# Fitting a minibinder to a PadR family regulator

How can a small helical protein grip a surface where aromatic rings lie among arginines and acidic side chains? The rings offer area to pack against, but covering them can strip water from nearby charges, which then need partners of their own. That is the problem posed by this site on a PadR family transcriptional regulator from Actinomycetes.

The target sequence is: MTELRRGVLGPCVLALLDERPRFGLELVRDLAAAGGLLTSDGTVYPLLNRLRDAGLVTSEWQDQAGERARRYYFITGEGREQLKAFRAEWTDFAAIIQSVLFPSSATPQADNSKKSGASDSPARDAHGEGAAHERHGA

The starting design, a minibinder of 65 residues, is: MTLKEEFEAFKDDFLQNPNISEDVRILFLDIFEEMEEGFEEGPPESSLRADFEEIKAEYEIRMGQ

This is the structural model for those sequences.
């Protein structure tokens, strides 16, 4: 269990920073609140340093006018690429693990309708077909 | 007492406290190093003081409850 947590903490930090920049104690608090991800709070800052050394995050004192600056951590473009790769692999990994851990039958095999479904979604996400929108009263 | 002197006194008291768990000790040593970088080329003193107050608040949470 410790090894698995160690393997996922980096991606979890990247995911929190992809949502928004955070300062170091904020990351410690948010990872602790996620319940069970940290076996030791002392692992967060060494991890941040390794992510920064690898170019996946940066840190800087963020100035605020008349307020205080704090050292915030920011995900980089390479950090986003690593996070995206991890998310894709995690989906596969989790499905494989699920099927091995819970081999009851549901249906782990291929479907019977062998249709090559054509292309990927032809969805056109051209701007949302936005219907004009008007406000409603509360 | 300057803010840096207050911080050093807090750090010294922390290092001498035998009741601090190893996890808390490791975390706060890293927090202290980050704070020390701030004193070198960091922001205005008011920002450093706000960070220091938050560090002290976090310490109290971990030691008291």

Every structure and every change in binding described here is computed, and none is measured. Each variant is made from the baseline, meaning the best design so far, and compared with it.

## The charged end of helix 3

Is Glu54 to Leu, in the binder's helix 3, a gain, a loss or a wash? It is a predicted wash, so the starting design remains the baseline. Glu54 rests against the target's Phe23 and forms salt bridges with its Arg29 and Arg70. Leucine gives up the charge pairing but packs against target Phe23 and Arg70.

Elsewhere, binder Glu41 gains a hydrogen bond to target Trp61, binder Asp23 loses its hydrogen bond to target Ser40, and binder Pro43 leaves target Ala69. The gains and losses may roughly cancel.

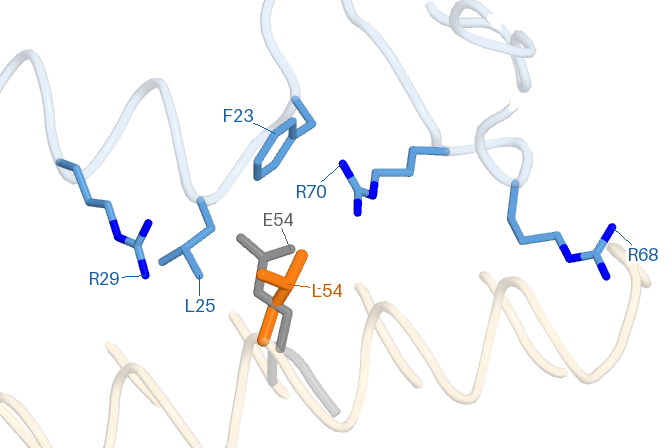
Glu54 to Leu beside target Phe23, Arg29 and Arg70, with the old side chain in gray, the new one in orange and target residues in blue. Throughout, dashed lines are the polar contacts of just the one model drawn; a bond that most other predictions lack is treated as absent in the text.

What is the call on Glu58 to Asp together with Arg62 to Leu: keep, cut or indifferent? Cut, since predicted binding worsens. In the baseline, Glu58 lies against the target's Leu25 and pairs with its Arg29, while Arg62 pairs with its Asp41. The variant cannot be placed reliably on the target, so its contacts are unknown. Aspartate has a shorter reach and leucine has no charge, and either change could undo a useful salt bridge.

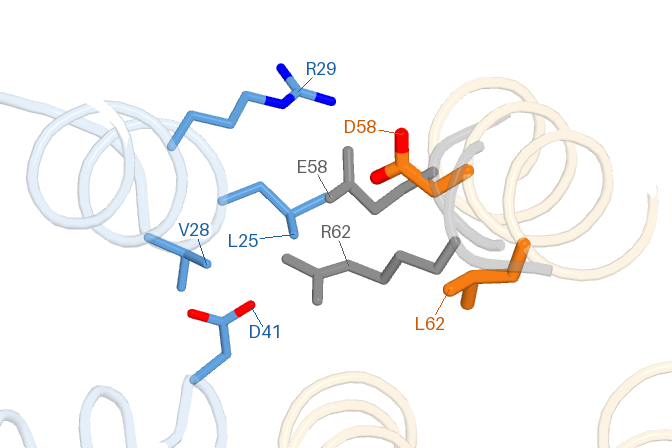
Glu58 to Asp and Arg62 to Leu, laid onto the earlier design's pose near target Leu25, Arg29 and Asp41.

## Helix 2 at the target's Gly42

Is the Ile26 to Thr variant expected to bind less well than the baseline? No, better binding is predicted, and Thr26 is carried forward. Both side chains sit against target Gly42, while farther away binder Ser47 loses its hydrogen bond to the backbone of target Ala69 and binder Asp51 loses its salt bridge to target Arg70. A smaller, more polar residue may suit the exposed backbone around a glycine, but the contacts do not explain the gain.

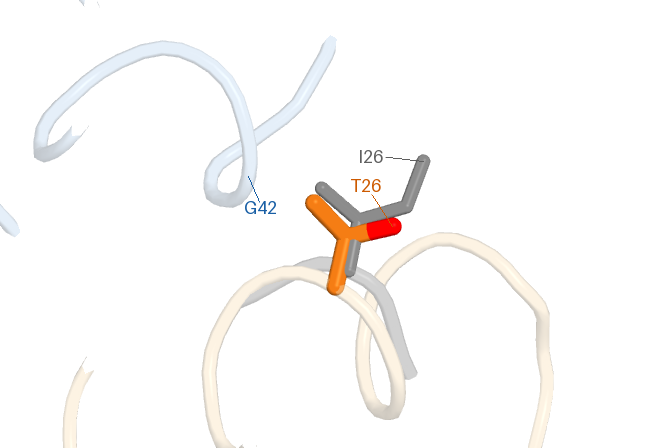
Ile26 to Thr next to target Gly42.

## Helix 3 along the target's strands

Is Asp51 to Asn modelled to make a stronger or a weaker binder? A far stronger one is predicted, and it becomes the baseline. Asp51 only grazes the target's Trp61, Arg68, Ala69 and Arg70, whereas Asn51 forms hydrogen bonds with that Arg68 and the backbone of Ala69. Binder Ser47 also regains its bond to the same backbone, and binder Glu54 settles against target Leu25.

Unlike a carboxylate, an amide can donate hydrogen bonds as well as accept them, and it costs less to remove from water. That probably suits a position where the charge has no firm partner.

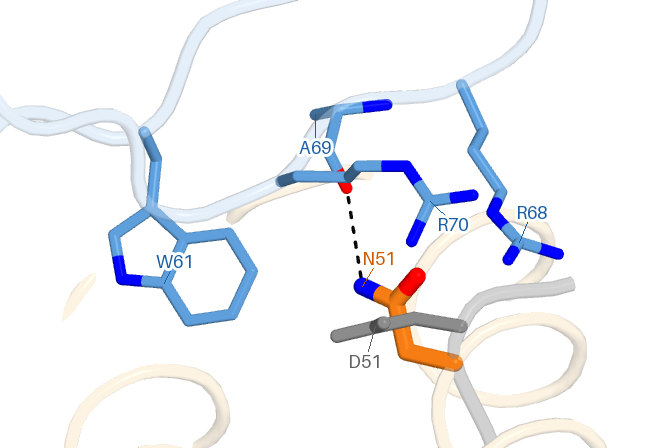
Asp51 to Asn among target Trp61, Arg68, Ala69 and Arg70.

I'm curious: is Ser47 to Leu predicted to leave the target bound more firmly? No, the modelled grip is less firm, and the baseline stands. Serine hydrogen bonds to the backbone of target Ala69. Leucine makes a backbone-to-backbone bond there instead and leans on the target's Asp63 and Glu67.

Meanwhile, binder Asn51 loses its hydrogen bonds to target Arg68 and Ala69, and binder Glu41 stops packing against target Trp61. In this setting, those losses plausibly outweigh the new packing.

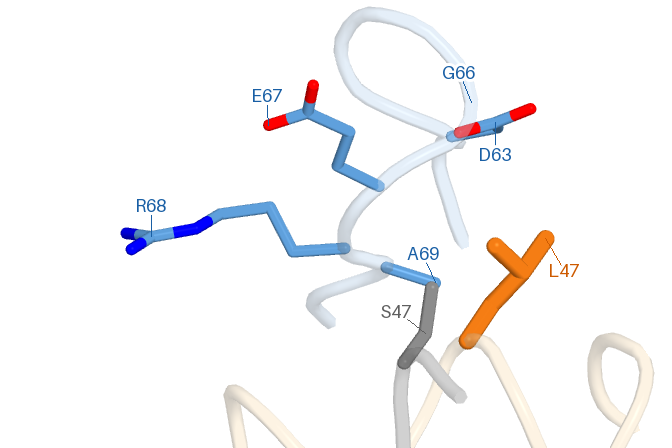
Ser47 to Leu with target Asp63, Glu67 and Ala69.

A quick check on Leu48 to Ala: gain, loss or wash? The prediction is a wash, and Leu48 stays. Leucine touches target Trp61, while alanine makes no lasting contact with the target. Since trimming the side chain costs so little, this contact appears to contribute little.

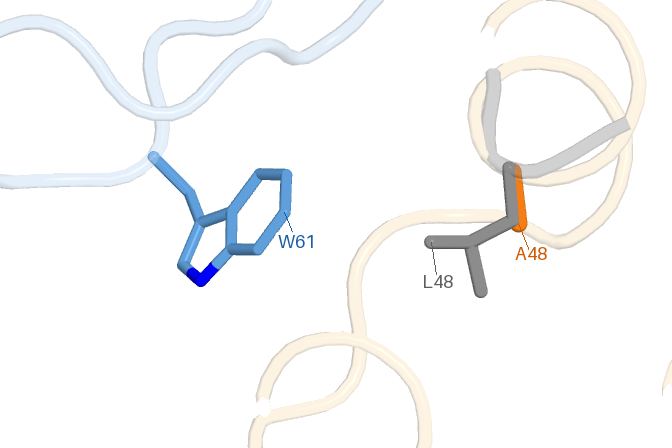
Leu48 to Ala beside target Trp61.

## Around the target's Trp61

Should Glu41 to Ile, combined with Glu54 to Trp, be kept or cut, or does it not matter? It should be cut, as predicted binding worsens greatly. Glu41, at the end of helix 2, hydrogen bonds to the target's Trp61 and pairs with its Arg71, but isoleucine finds no steady contact. On helix 3, Trp54 lies against target Phe23, Leu25 and Arg29, sacrificing glutamate's salt bridges to target Arg29, Arg68 and Arg70.

Binder Asn51 also loses its bond to target Arg68, though binder Pro43 gains contact with target Ala69. Leaving so much positive charge unpaired is a likely cause, but neither mutation can be blamed alone.

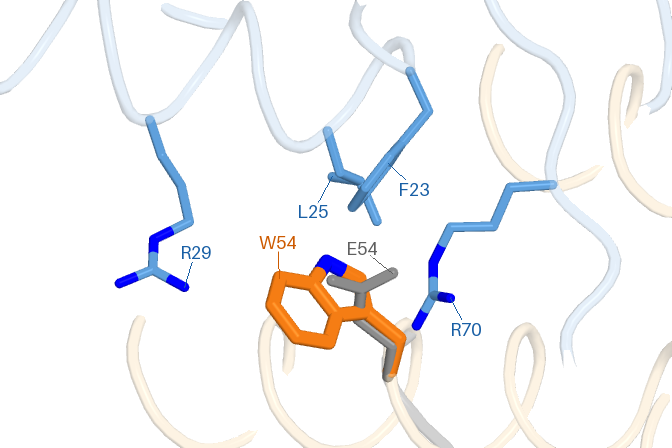
Glu54 to Trp near target Phe23, Leu25, Arg29 and Arg70, with the old binder laid onto the new pose.

Is weaker binding predicted for Glu41 to Gln with Pro43 to Ile? No, better binding is predicted, and both mutations enter the baseline. Gln41 gives up the hydrogen bond to target Trp61 and the salt bridge to target Arg71, and merely brushes the tryptophan. In the binder's loop, Ile43 packs against that ring, as proline does.

Binder Glu34 now reaches the ring too. Binder Ser47 bonds to target Asp63 and trades its earlier contacts with target Ala69 for a backbone-to-backbone bond, while binder Asn51 loses its bond to target Arg68. Replacing a rigid proline may let the helices settle differently, although the mutations' shares cannot be separated.

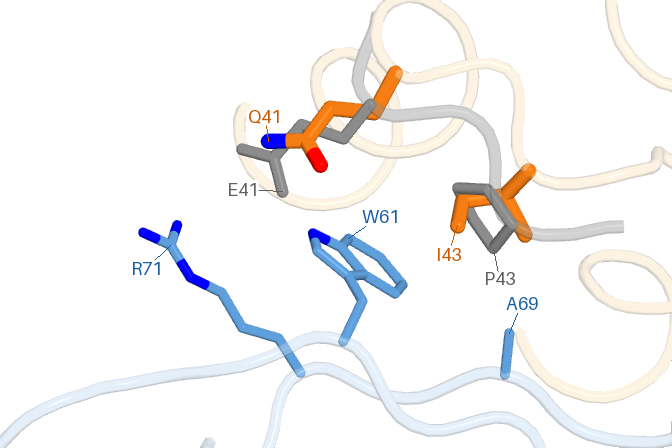
Pro43 to Ile and Glu41 to Gln with target Trp61, Ala69 and Arg71.

## The face of helix 2 and the start of helix 3

Is the Asp30 to Thr variant predicted to be stronger or weaker than the baseline? It is computed to be far weaker, so Asp30 stays. Both residues pack against target Tyr45, leaving the drop unexplained by the contacts. Aspartate's charge or unbranched shape could matter, but that is conjecture.

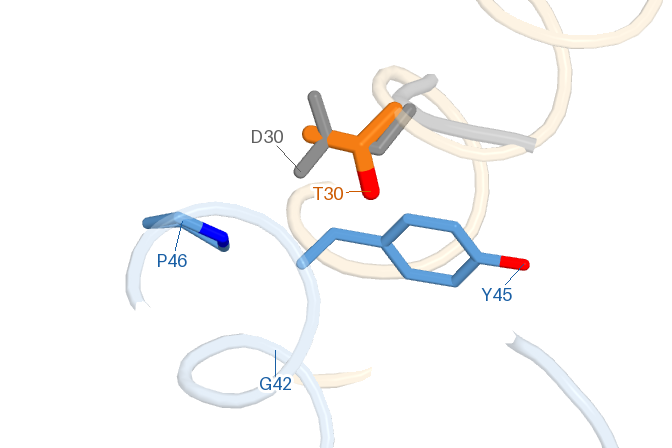
Asp30 to Thr beside target Gly42, Tyr45 and Pro46.

Is the Glu34 to Phe variant expected to hold the target more firmly than the baseline does? No, the predicted hold is much less firm, and the mutation is dropped. Glu34 hydrogen bonds to the target's Tyr45 and Tyr73 and fits against its Tyr45, Trp61 and Arg71. No trustworthy arrangement emerges for the variant. Although the surroundings are aromatic, phenylalanine cannot replace glutamate's bonds to the tyrosines, and its ring may be too bulky.

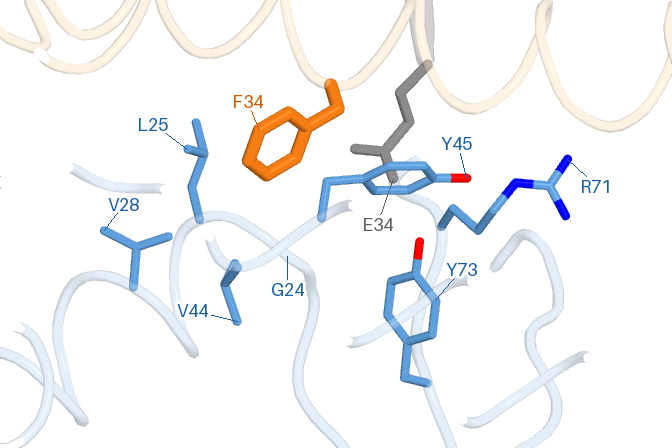
Glu34 to Phe among target residues including Tyr45, Arg71 and Tyr73.

Does Ser46 to Glu come out as a gain, a loss or a wash? It is modelled as a wash, and Ser46 is retained. Either residue, at the start of helix 3, only skims target Glu67. The added negative charge probably stays in water, with little effect on that acidic neighbour.

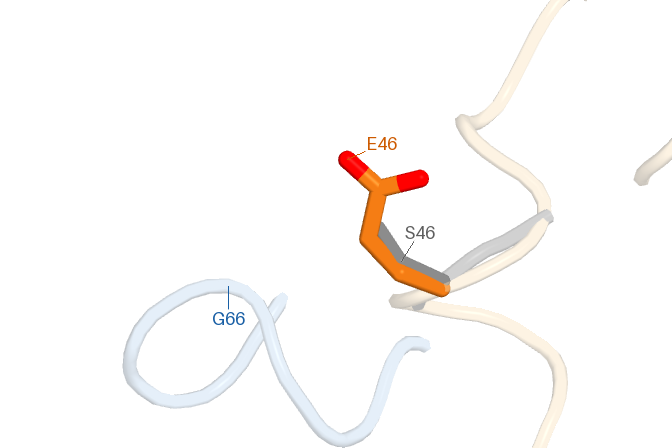
Ser46 to Glu near target Gly66.

Keep, cut or indifferent on Glu37 to Lys? Cut, because predicted binding falls sharply. Glu37 on helix 2 forms a salt bridge with target Arg71, and the lysine variant has no dependable placement. Reversing the charge plausibly turns attraction to this arginine into repulsion.

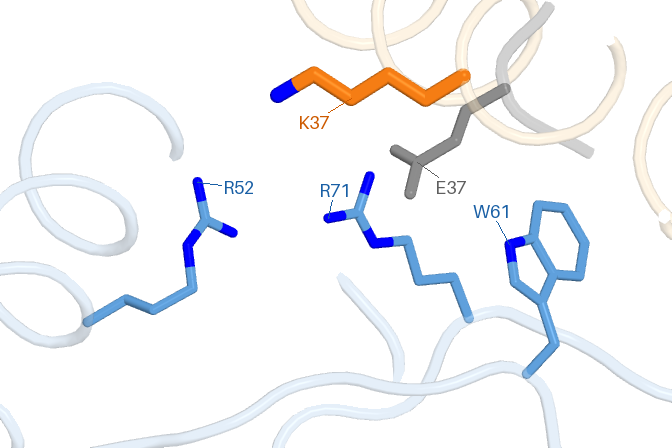
Glu37 to Lys with target Arg52, Trp61 and Arg71.

Should Glu34 to Arg plus Asn51 to Asp be expected to bind less well? Yes, much weaker binding is predicted, and neither is adopted. In this baseline, Glu34 bonds to the target's Tyr45 and Tyr73, while Asn51 has only glancing contact with its Trp61 and Ala69. The variant's position is too uncertain to read contacts from. Arginine would bring positive charge close to target Arg71, but Asp51 also reverses an earlier gain, so both may contribute.

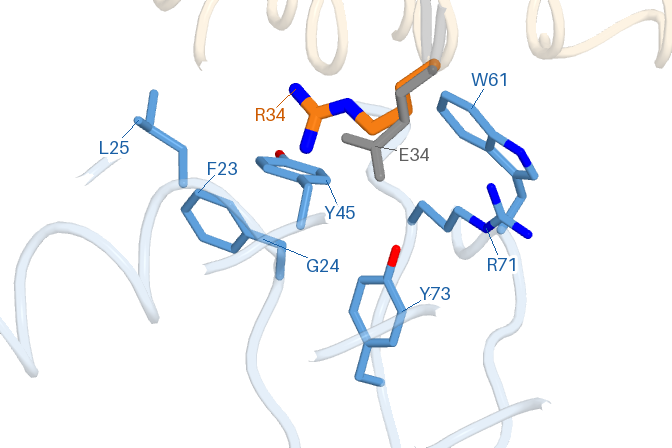
Glu34 to Arg, laid onto the earlier design's pose near target Tyr45, Trp61, Arg71 and Tyr73.

Does Glu34 to Leu strengthen or weaken modelled binding? It weakens predicted binding severely, and Glu34 remains. Again the complex cannot be modelled with confidence. Leucine is near glutamate in size but cannot hydrogen bond to target Tyr45 or Tyr73. Taken with phenylalanine and arginine, this suggests that the position needs the carboxylate's chemistry, and that bulk alone is not the problem.

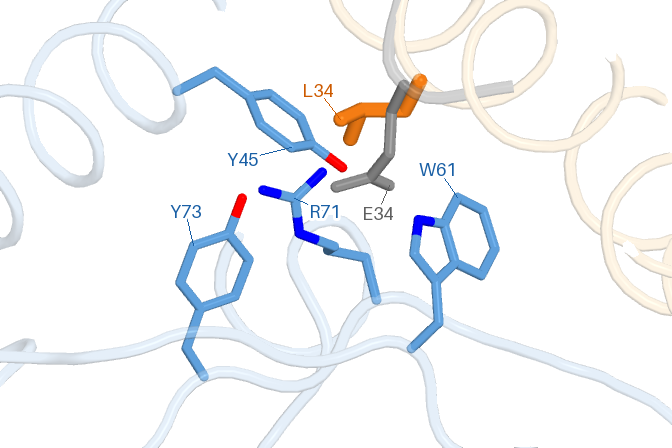
Glu34 to Leu among target Tyr45, Trp61, Arg71 and Tyr73.

## Either side of the binder's loop

I wonder: is Gln41 to Lys with Ser47 to Leu expected to leave the target more firmly bound? Yes, firmer binding is predicted, and the pair joins the baseline. Lys41 packs against target Trp61, which glutamine hardly reaches. Leu47 gives up serine's hydrogen bonds to the target's Asp63 and Gly66 backbone, but lies along its Gly66, Glu67 and Arg68 and keeps the backbone bond to its Ala69.

Binder Glu37 gains a hydrogen bond to target Trp61, and the binder's Asn51 and Ala50 backbone gain bonds to target Arg68, though binder Glu54 loses packing against target Arg29. Leu47 alone is unfavorable in the earlier baseline, where Asn51 loses its bonds. The difference may come from Lys41 or the altered loop, so leucine cannot take the credit by itself.

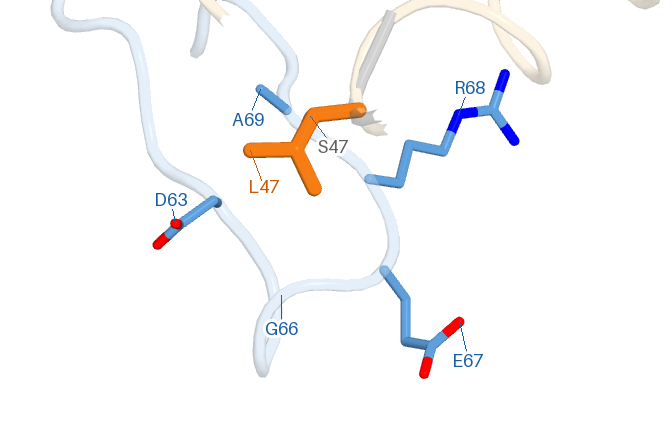
Ser47 to Leu alongside target Gly66, Glu67, Arg68 and Ala69.

How about Leu48 to Met: gain, loss or wash? It is a computed wash, leaving the baseline unchanged. The more flexible methionine rests against target Trp61 just as leucine does. Together with the alanine result, this points to a tolerant position.

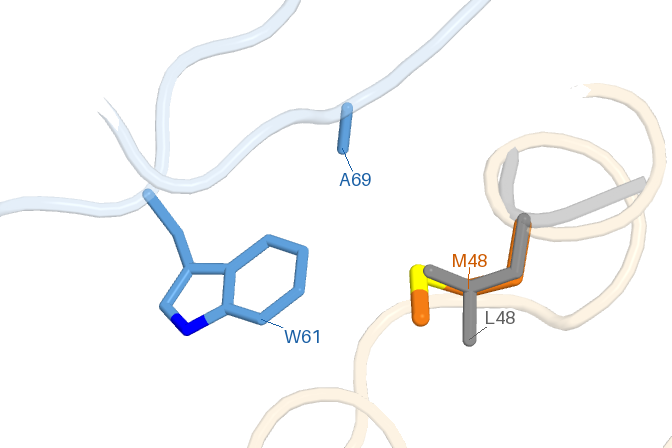
Leu48 to Met near target Trp61 and Ala69.

What is the verdict on Glu37 to Ser with Leu48 to Val: keep, cut or indifferent? Indifferent, as predicted binding is flat, and neither is carried forward. Ser37 keeps the hydrogen bond to target Trp61 but loses the salt bridge to target Arg71, and Val48 still touches the tryptophan. Binder Glu34 stops packing against that ring, and binder Leu47 against target Arg68.

Unless valine compensates, the salt bridge looks dispensable here. The harm from Lys37 may therefore owe more to adding a positive charge than to removing a negative one.

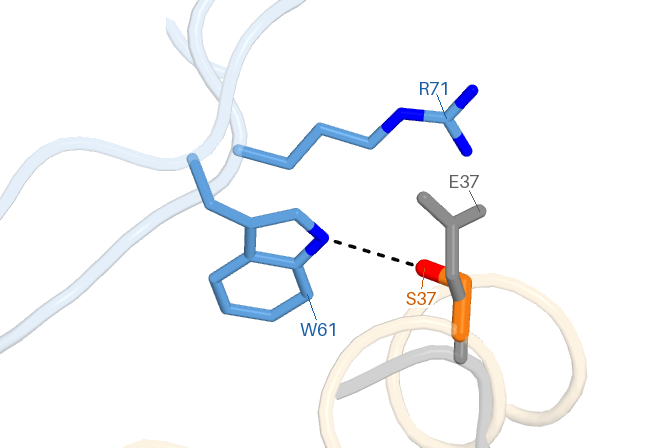
Glu37 to Ser with target Trp61 and Arg71.

## The interface as a whole

The best design carries Thr26, Lys41, Ile43, Leu47 and Asn51. It is predicted to bind far better than the start, with a confidently modelled interface.

Its sequence is: MTLKEEFEAFKDDFLQNPNISEDVRTLFLDIFEEMEEGFEKGIPESLLRANFEEIKAEYEIRMGQ

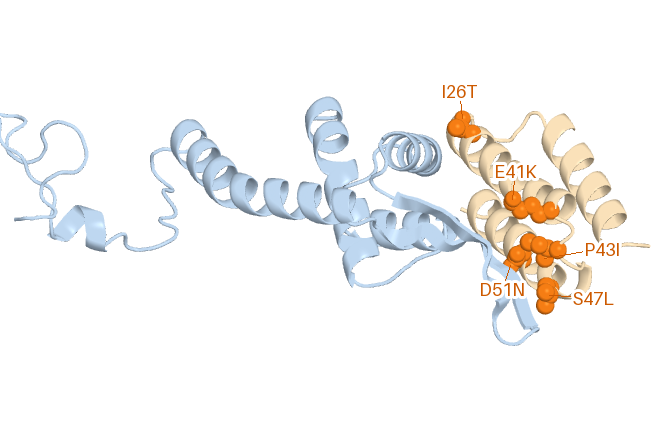
The final complex, with the target in pale blue, the binder in pale orange and the side chains that differ from the start as orange spheres.

So what does this target want from a binder? On helix 2, the predictions favor glutamate at 34, hydrogen bonded to target Tyr45, and aspartate at 30, with binder Leu27 and Ile31 packing against the same ring. They prefer threonine to isoleucine at 26, and accept glutamate or serine at 37 as a partner for target Trp61.

On helix 3, they favor a neutral amide at 51, near target Arg68 and Ala69, and keeping Glu58 and Arg62 together opposite target Arg29 and Asp41. Lys41, Ile43 and Leu47 are favored in combination, packing against the target's Trp61 and its stretch from Gly66 to Arg68. Binder positions 46 and 48 appear tolerant, and 54 accepts leucine as well as glutamate.

The predictions argue against hydrophobic residues at 34, threonine at 30 and lysine at 37. They also disfavor the pairings of Arg34 with Asp51, Ile41 with Trp54, and Asp58 with Leu62. Overall, they favor adding packing only where the polar contacts around it survive.